# Shaping a minibinder against the Pks12 carrier domain

The target is the carrier domain of Pks12, a non-reducing polyketide synthase from Talaromyces marneffei. The binding site is a helix and its neighboring loops, where greasy side chains lie next to charged ones.

Target sequence: QSKLRIRQRILELITENSGESVSTIKDEVSLQDVGIDSLSVIELKESFEDAFSVQFGDWDFGLHLTVRELVDYVVISS

Starting binder, 86 residues: MSSSSREYRRELKALFKPLRAAHKEFKELAAAASSGDSSKSKAKAVRAAKGKLLDLATKLKNYLAEKNDPESAKQVDKFIDAVEAL

Modelled complex:
């Protein structure tokens, strides 16, 4: 289903940004826990907006967000 | 997505690419220097990498401020402050 495709794409983008393997990332881990830093979170935000054709606007897109929250937000916004 | 939005994202990618490489280089050199294998040439390399990283981050901050994205510019400024503290 589209949610599973969205999750896989999010994990791919996180991997491209962090350099860490995506295969073991659990939904409850945060971007900070994966090793994303304050610079990479800005680039990741832009990458998500580009990849999913969504706009986050003033939403608090930051290091606190978990994989689950990112997936859910993209699903709702799409 | 409008053509101006695509151009903005293209320009951002062009700014992020060298910045990401500079950040990786700085982290690698700083980690090597802090492992107890400290040398004068390593300390100089860390300082040079830090300067390059800060220059590139400042360019990104200025671009984001020019494009009227003050929230992203603030995030970059926090990153700059964190690097300067190292």
């Amino acid at each position: 289903q589209s949610k599973l495709r969205i999750r896989q794409r999010i994990l791919e983008l996180i991997t491209e940004n962090s350099g860490e393997s995506v295969s073991t990332i659990k939904d409850e881990v945060s971007l900070q826990d994966v090793g994303i830093d304050s610079l990479s979170v800005i680039e990741l935000k832009e990458s998500f907006e580009d990849a999913f054709s969504v706009q986050f606007g003033d939403w608090d897109f930051g290091l606190h967000l978990t994989v689950r929250e990112l997936v859910d937000y993209v699903v709702i916004s799409s | 997505m409008s053509s101006s939005s695509r151009e903005y994202r293209r320009e951002l990618k062009a700014l992020f690419k060298p910045l990401r490489a500079a950040h990786k280089e700085f982290k690698e050199l700083a980690a090597a220097a802090s492992s107890g294998d400290s040398s004068k040439s390593k300390a100089k390399a860390v300082r040079a990498a830090k300067g390059k990283l800060l220059d590139l981050a400042t360019k990104l901050k200025n671009y984001l401020a020019e494009k009227n994205d003050p929230e992203s510019a603030k995030q970059v400024d926090k990153f700059i402050d964190a690097v300067e503290a190292l």

All structures and effects on binding described here are computed, and none is measured.

The binder initially faces the target's Leu39, Ile42, Glu43, Lys45, Glu46 and Asp50, mainly through its first and third helices. Every swap is in the binder, and each mutant is built on and compared with the reference, the best design so far.

## The central patch and its acidic edge

What happens with R9K, S34D and F79L? Arg9 forms a salt bridge with the target's Glu46 and leans on Asp50, Phe79 rests on target Leu39, and Ser34 has no lasting contact. Predicted affinity decreases, and the mutant has no reliable bound position. Lysine keeps the charge and leucine stays greasy, but both are smaller, so perhaps reach is lost.

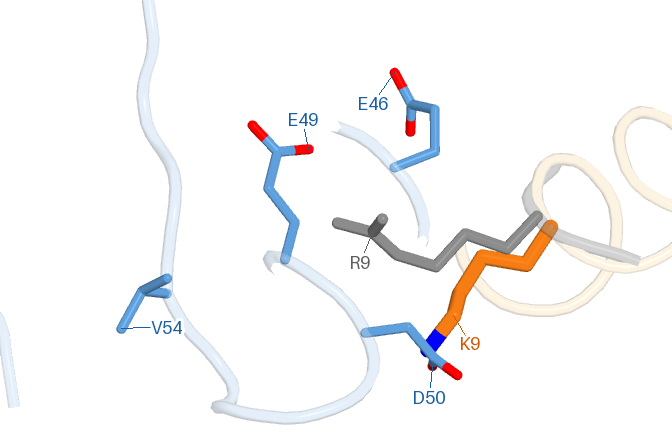
R9K, laid onto the reference pose near target Glu46 and Asp50, with the old side chain gray, the new one orange and target residues blue. Each close-up shows one of several predicted models, with close polar atoms joined by dashes; the text counts only contacts that most of the models share.

How do R9Y and F16Y fare? Arg9 pairs with target Glu46, while Phe16 lies across target Leu39, Ile42 and Glu43. The calculation disfavors the pair and leaves its placement uncertain. Losing a positive charge beside acids could matter, as could adding a hydroxyl to a greasy contact.

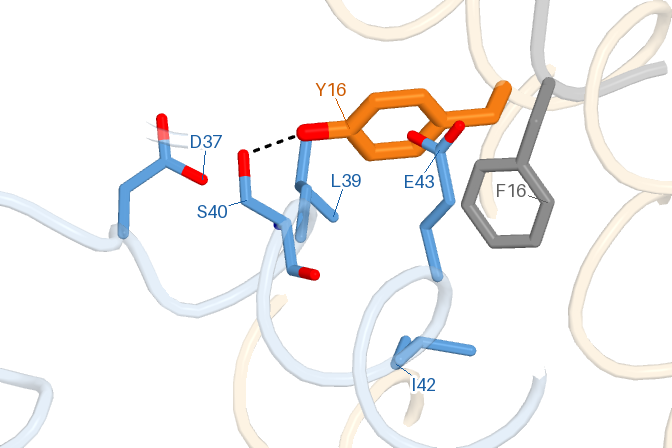
F16Y beside target Leu39, Ile42 and Glu43.

What about R9Q, F16W and S72A? These alter the same two contacts, plus Ser72, which hydrogen-bonds to target Lys45. The mutant is predicted to diminish binding, with no trustworthy pose. Glutamine cannot form a salt bridge, alanine has no hydroxyl, and tryptophan may be too bulky.

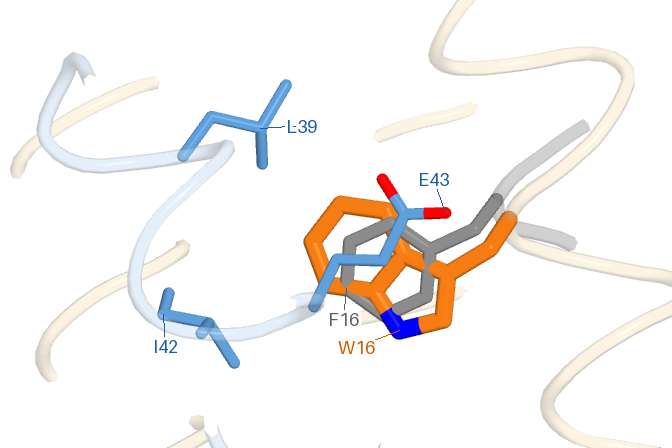
F16W with target Leu39, Ile42 and Glu43.

Where do L12H, F16I and S72D lead? Leu12 rests against target Glu46, Phe16 covers the central patch, and Ser72 bonds to target Lys45. Predicted affinity falls, and the docking is doubtful. Aspartate could in principle suit a lysine, but isoleucine may cover less of the patch, and histidine makes position 12 more polar.

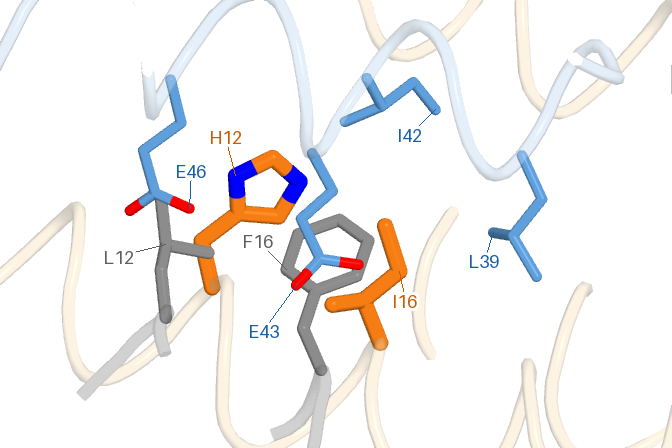
F16I and L12H facing target Leu39, Ile42, Glu43 and Glu46.

How does the binder respond to L12Y, K13L and D69F? Leu12 contacts target Glu46, Lys13 grazes target Asp50, and Asp69 sits near the like charge of Glu46. The calculation disfavors this mutant and cannot place it confidently. Any relief of repulsion may be outweighed by fitting in two large rings and losing a positive charge.

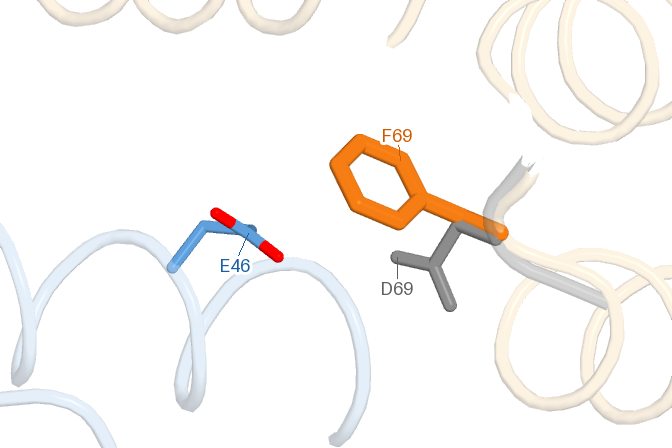
D69F, laid onto the reference pose near target Glu46.

What do Y8R and D55K do? Tyr8 only brushes target Glu46, and Asp55, on helix 2, makes no steady contact. Predicted affinity is essentially unchanged, so the reference stays. Arg8 does form a salt bridge with Glu46, while Lys55 finds no partner. Exposed charge pairs often gain little because they must compete with water.

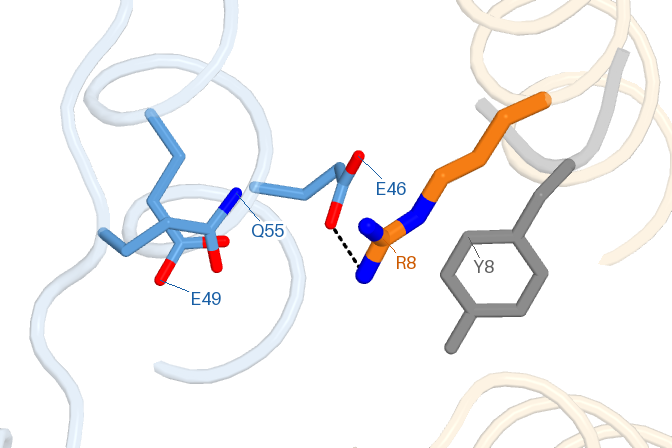
Y8R near target Glu46, Glu49 and Gln55.

What follows from Y8L, F16Y and L19Y? Tyr8 skims target Glu46, Phe16 spans the central patch, and Leu19 presses on target Leu39. These swaps are predicted to diminish binding, and no convincing pose emerges. Two new hydroxyls near a leucine may be hard to bury without hydrogen-bond partners.

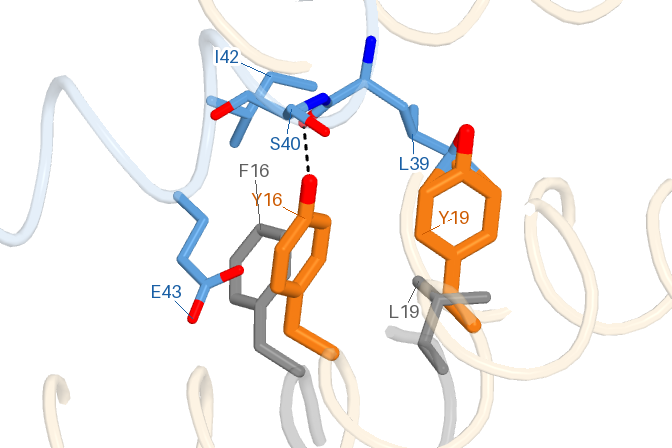
F16Y and L19Y around target Leu39, Ile42 and Glu43.

## Helix 3 and the start of helix 1

What is the effect of E71S, Q75L and D77Q? Gln75 lies against target Ile42, whereas Glu71 and Asp77 have no regular partners. The calculation favors this mutant, and it becomes the reference. Leu75 packs against the target's Ile42, Lys45 and Phe61, and Ser71 hydrogen-bonds to Lys45 and the backbone of Gly57. Gln77 stays out of contact, while binder Asp69 gains a salt bridge with Lys45. Leucine plausibly suits this greasy spot better than an amide, though the swaps cannot be credited separately.

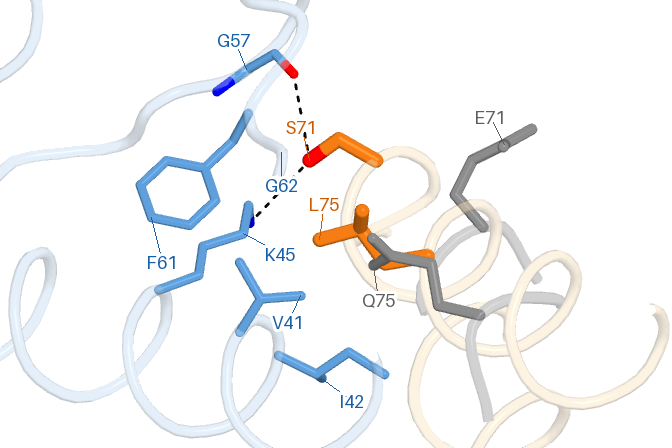
Q75L and E71S among target Ile42, Lys45, Gly57 and Phe61.

How do R9K and P70L compare? In this reference Arg9 pairs with target Asp50, and Pro70 has no steady contact. Predicted affinity holds about level, and neither swap is kept. Lys9 bridges to target Glu46 instead, and Leu70 gains nothing. One salt bridge seems to substitute for another, so lysine can be tolerated here.

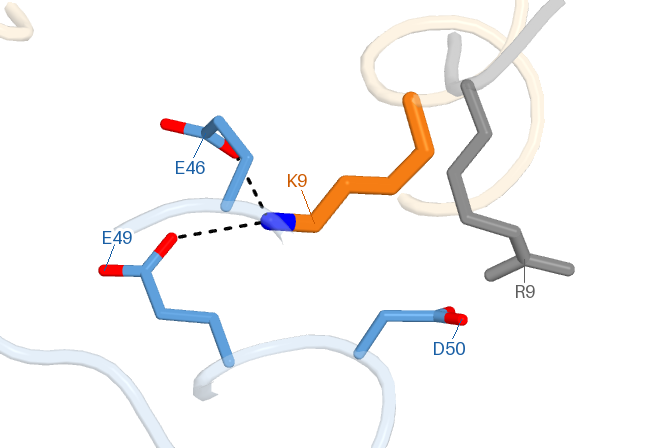
R9K beside target Glu46, Glu49 and Asp50.

What comes of combining Y8R, K78N and F79L? Tyr8 brushes target Glu46, Lys78 has no stable partner, and Phe79 now rests on target Ser38 and Leu39. Predicted affinity increases, and all three swaps carry forward. Arg8 bridges to Glu46, Leu79 adds target Ile42 to its contacts, and Asn78 remains unengaged. Binder Arg20 loses a hydrogen bond to target Ser40. Leucine may nestle better than a flat ring, but F79L also appeared in the disfavored first mutant, so context probably matters.

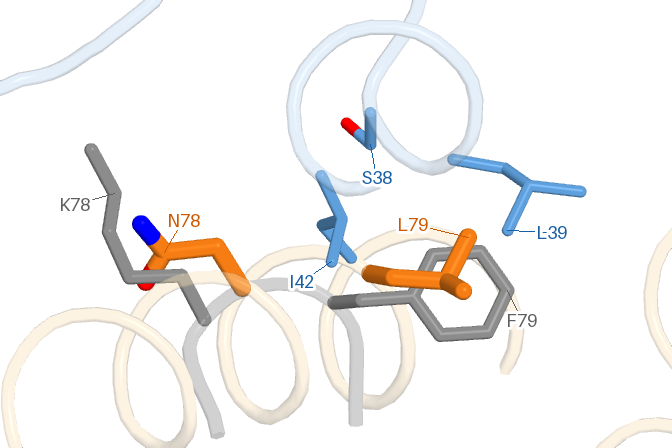
F79L and K78N near target Ser38, Leu39 and Ile42.

## Around the target's Leu39 and Ile42

What do F16M and R20I bring? Phe16 now touches target Leu39, Ile42, Glu43 and Glu46, while Arg20 lies on Leu39 and pairs with Glu43. Predicted affinity drops sharply, leaving no dependable pose. Both replacements are hydrophobic, which suggests that greasiness alone cannot replace the ring's shape, the arginine's charge, or both.

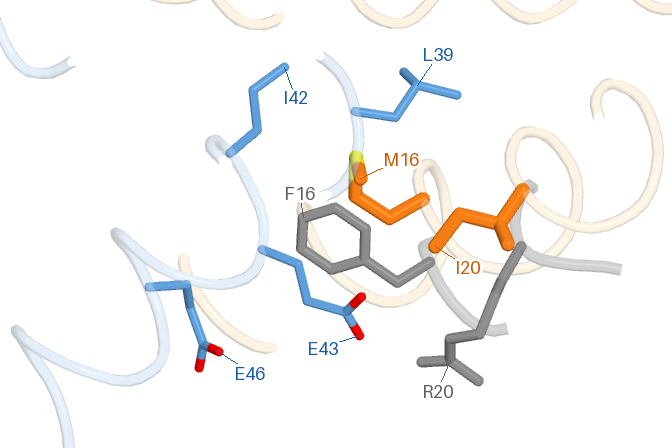
F16M and R20I opposite target Leu39, Ile42, Glu43 and Glu46.

How do H23F, L60N and L75A turn out? His23 contacts target Leu39, binder Leu60 has no steady target contact, and Leu75 meets target Ile42 and Lys45. The calculation strongly disfavors them and finds no clear docking. Alanine probably leaves a gap over Ile42, and asparagine may unsettle the packing between the binder's helices.

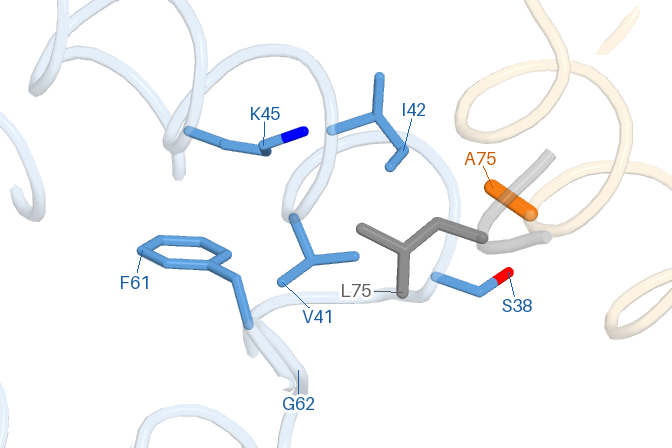
L75A near target Ile42, Lys45 and Phe61.

What about R8E, F16Y and L79S? Arg8 pairs with target Glu46, Phe16 covers the central patch, and Leu79 touches target Ser38, Leu39 and Ile42. This mutant is predicted to diminish binding greatly, and its position is uncertain. Likely costs are an acid facing an acid and new hydroxyls on a greasy surface.

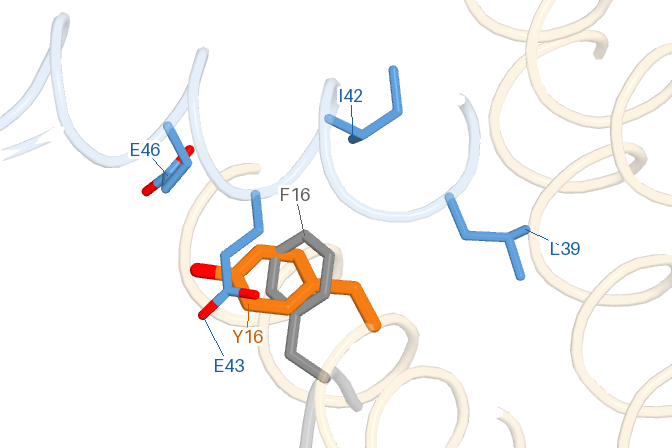
F16Y against target Leu39, Ile42, Glu43 and Glu46.

What happens with S4A and G51K? Neither Ser4 on helix 1 nor Gly51 on helix 2 holds a contact with the target. The calculation sees little difference, and the reference stands. The new side chains also stay clear of the target, which probably explains the indifference.

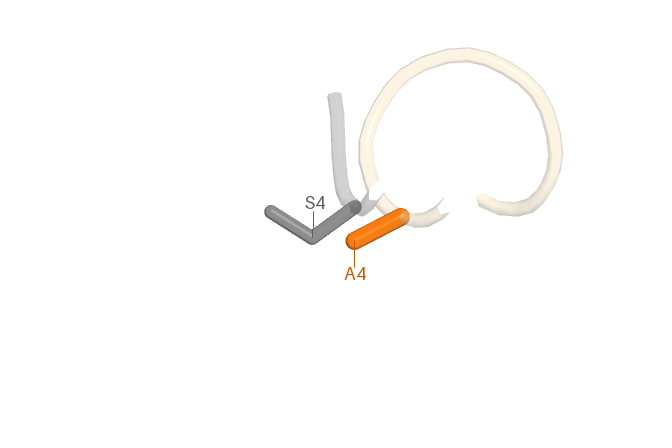
S4A, with no target residue close enough to draw.

Where do S71K and L75T take the design? Ser71 hydrogen-bonds to target Lys45 and the Gly57 backbone, and Leu75 rests on target Ile42 and Lys45. Predicted affinity decreases steeply. Lys71 shifts to target Asp58, leaning on it and bonding to its backbone, while Thr75 keeps only Ile42. Binder Leu79 also loses Ser38 and Ile42, suggesting that a longer residue at 71 and a shorter one at 75 together unseat helix 3.

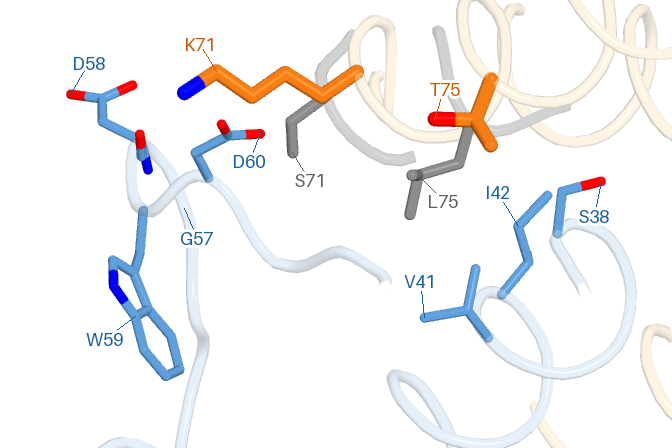
S71K and L75T near target Ile42, Gly57 and Asp58.

## Where helices 2 and 3 face the target

How do E66S and V76A fare? Glu66 has no lasting contact, and Val76 presses on target Ile42. The pair is predicted to boost binding and becomes the reference. Ala76 only grazes Ile42, but binder Leu60 now packs against it, and Ser66 remains out of contact. The smaller residue may let Ile42 settle closer to helix 2, although removing an acid could also help against this acidic target.

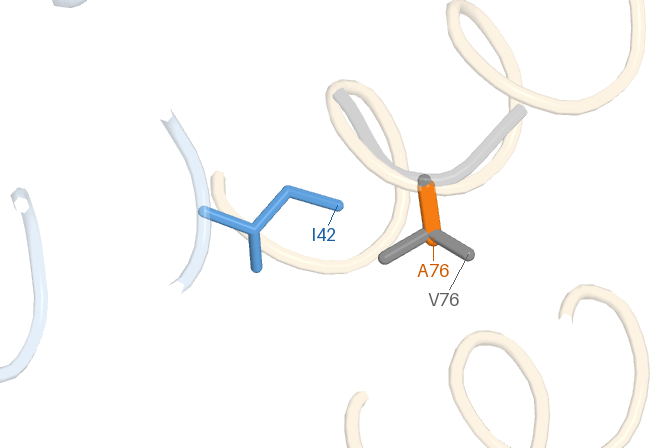
V76A next to target Ile42.

What is the result of L64Y and A82V? Leu64 just reaches target Ile42, and Ala82 skims target Ser38. The calculation favors the mutant, and both swaps are kept. Tyr64 packs against target Ile42 and Glu46 and hydrogen-bonds to Glu46, while Val82 still only skims Ser38. Binder Lys74 gains a salt bridge with target Asp60, though Arg20 leaves Leu39 and Ser71 loses its bond to Lys45. Tyrosine seems well suited to this boundary, offering a ring to the greasy side and a hydroxyl to the acid.

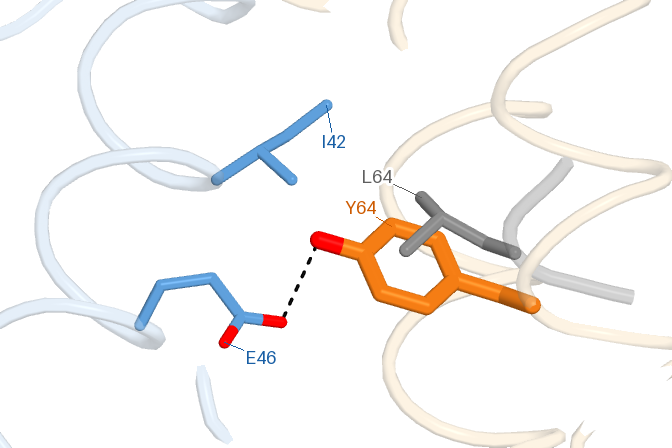
L64Y beside target Ile42 and Glu46.

## What the target wants

This last mutant is the best overall, with a confidently modelled interface and far higher predicted affinity than the start. It carries Y8R, L64Y, E66S, E71S, Q75L, V76A, D77Q, K78N, F79L and A82V.

Final sequence: MSSSSRERRRELKALFKPLRAAHKEFKELAAAASSGDSSKSKAKAVRAAKGKLLDLATKLKNYYASKNDPSSAKLAQNLIDVVEAL

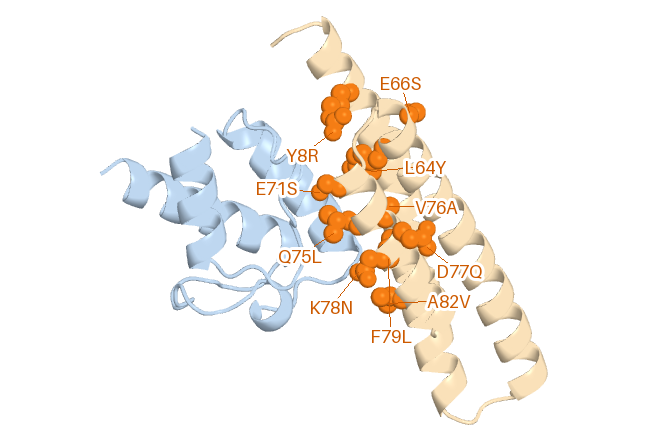
The final complex, with the target pale blue, the binder pale orange and the side chains that differ from the start as orange spheres.

The predictions favor a close-fitting hydrophobic cover for the target's Leu39 and Ile42. Binder Phe16 sits at its center, with Leu19, His23, Leu60, Leu75 and Leu79 around it, and Leu75 extends to target Phe61. A small residue at 76 and a tyrosine at 64, whose hydroxyl reaches target Glu46, fit this arrangement.

Around the rim, the favored design matches charges. Binder Arg8, Arg9, Arg20, Lys27 and Lys74 meet target Glu46, Asp50, Glu43, Asp37 and Asp60, respectively, while binder Asp69 and Ser72 engage target Lys45. An added salt bridge does not by itself guarantee a predicted gain.

The calculation disfavors every mutant that replaces Phe16 or Leu12, shrinks Leu75, puts serine at 79 or strips the positive charge from Arg8, Arg9 or Arg20. Those swaps always come with others, so no single one is proven harmful, but they are the ones the predictions suggest avoiding.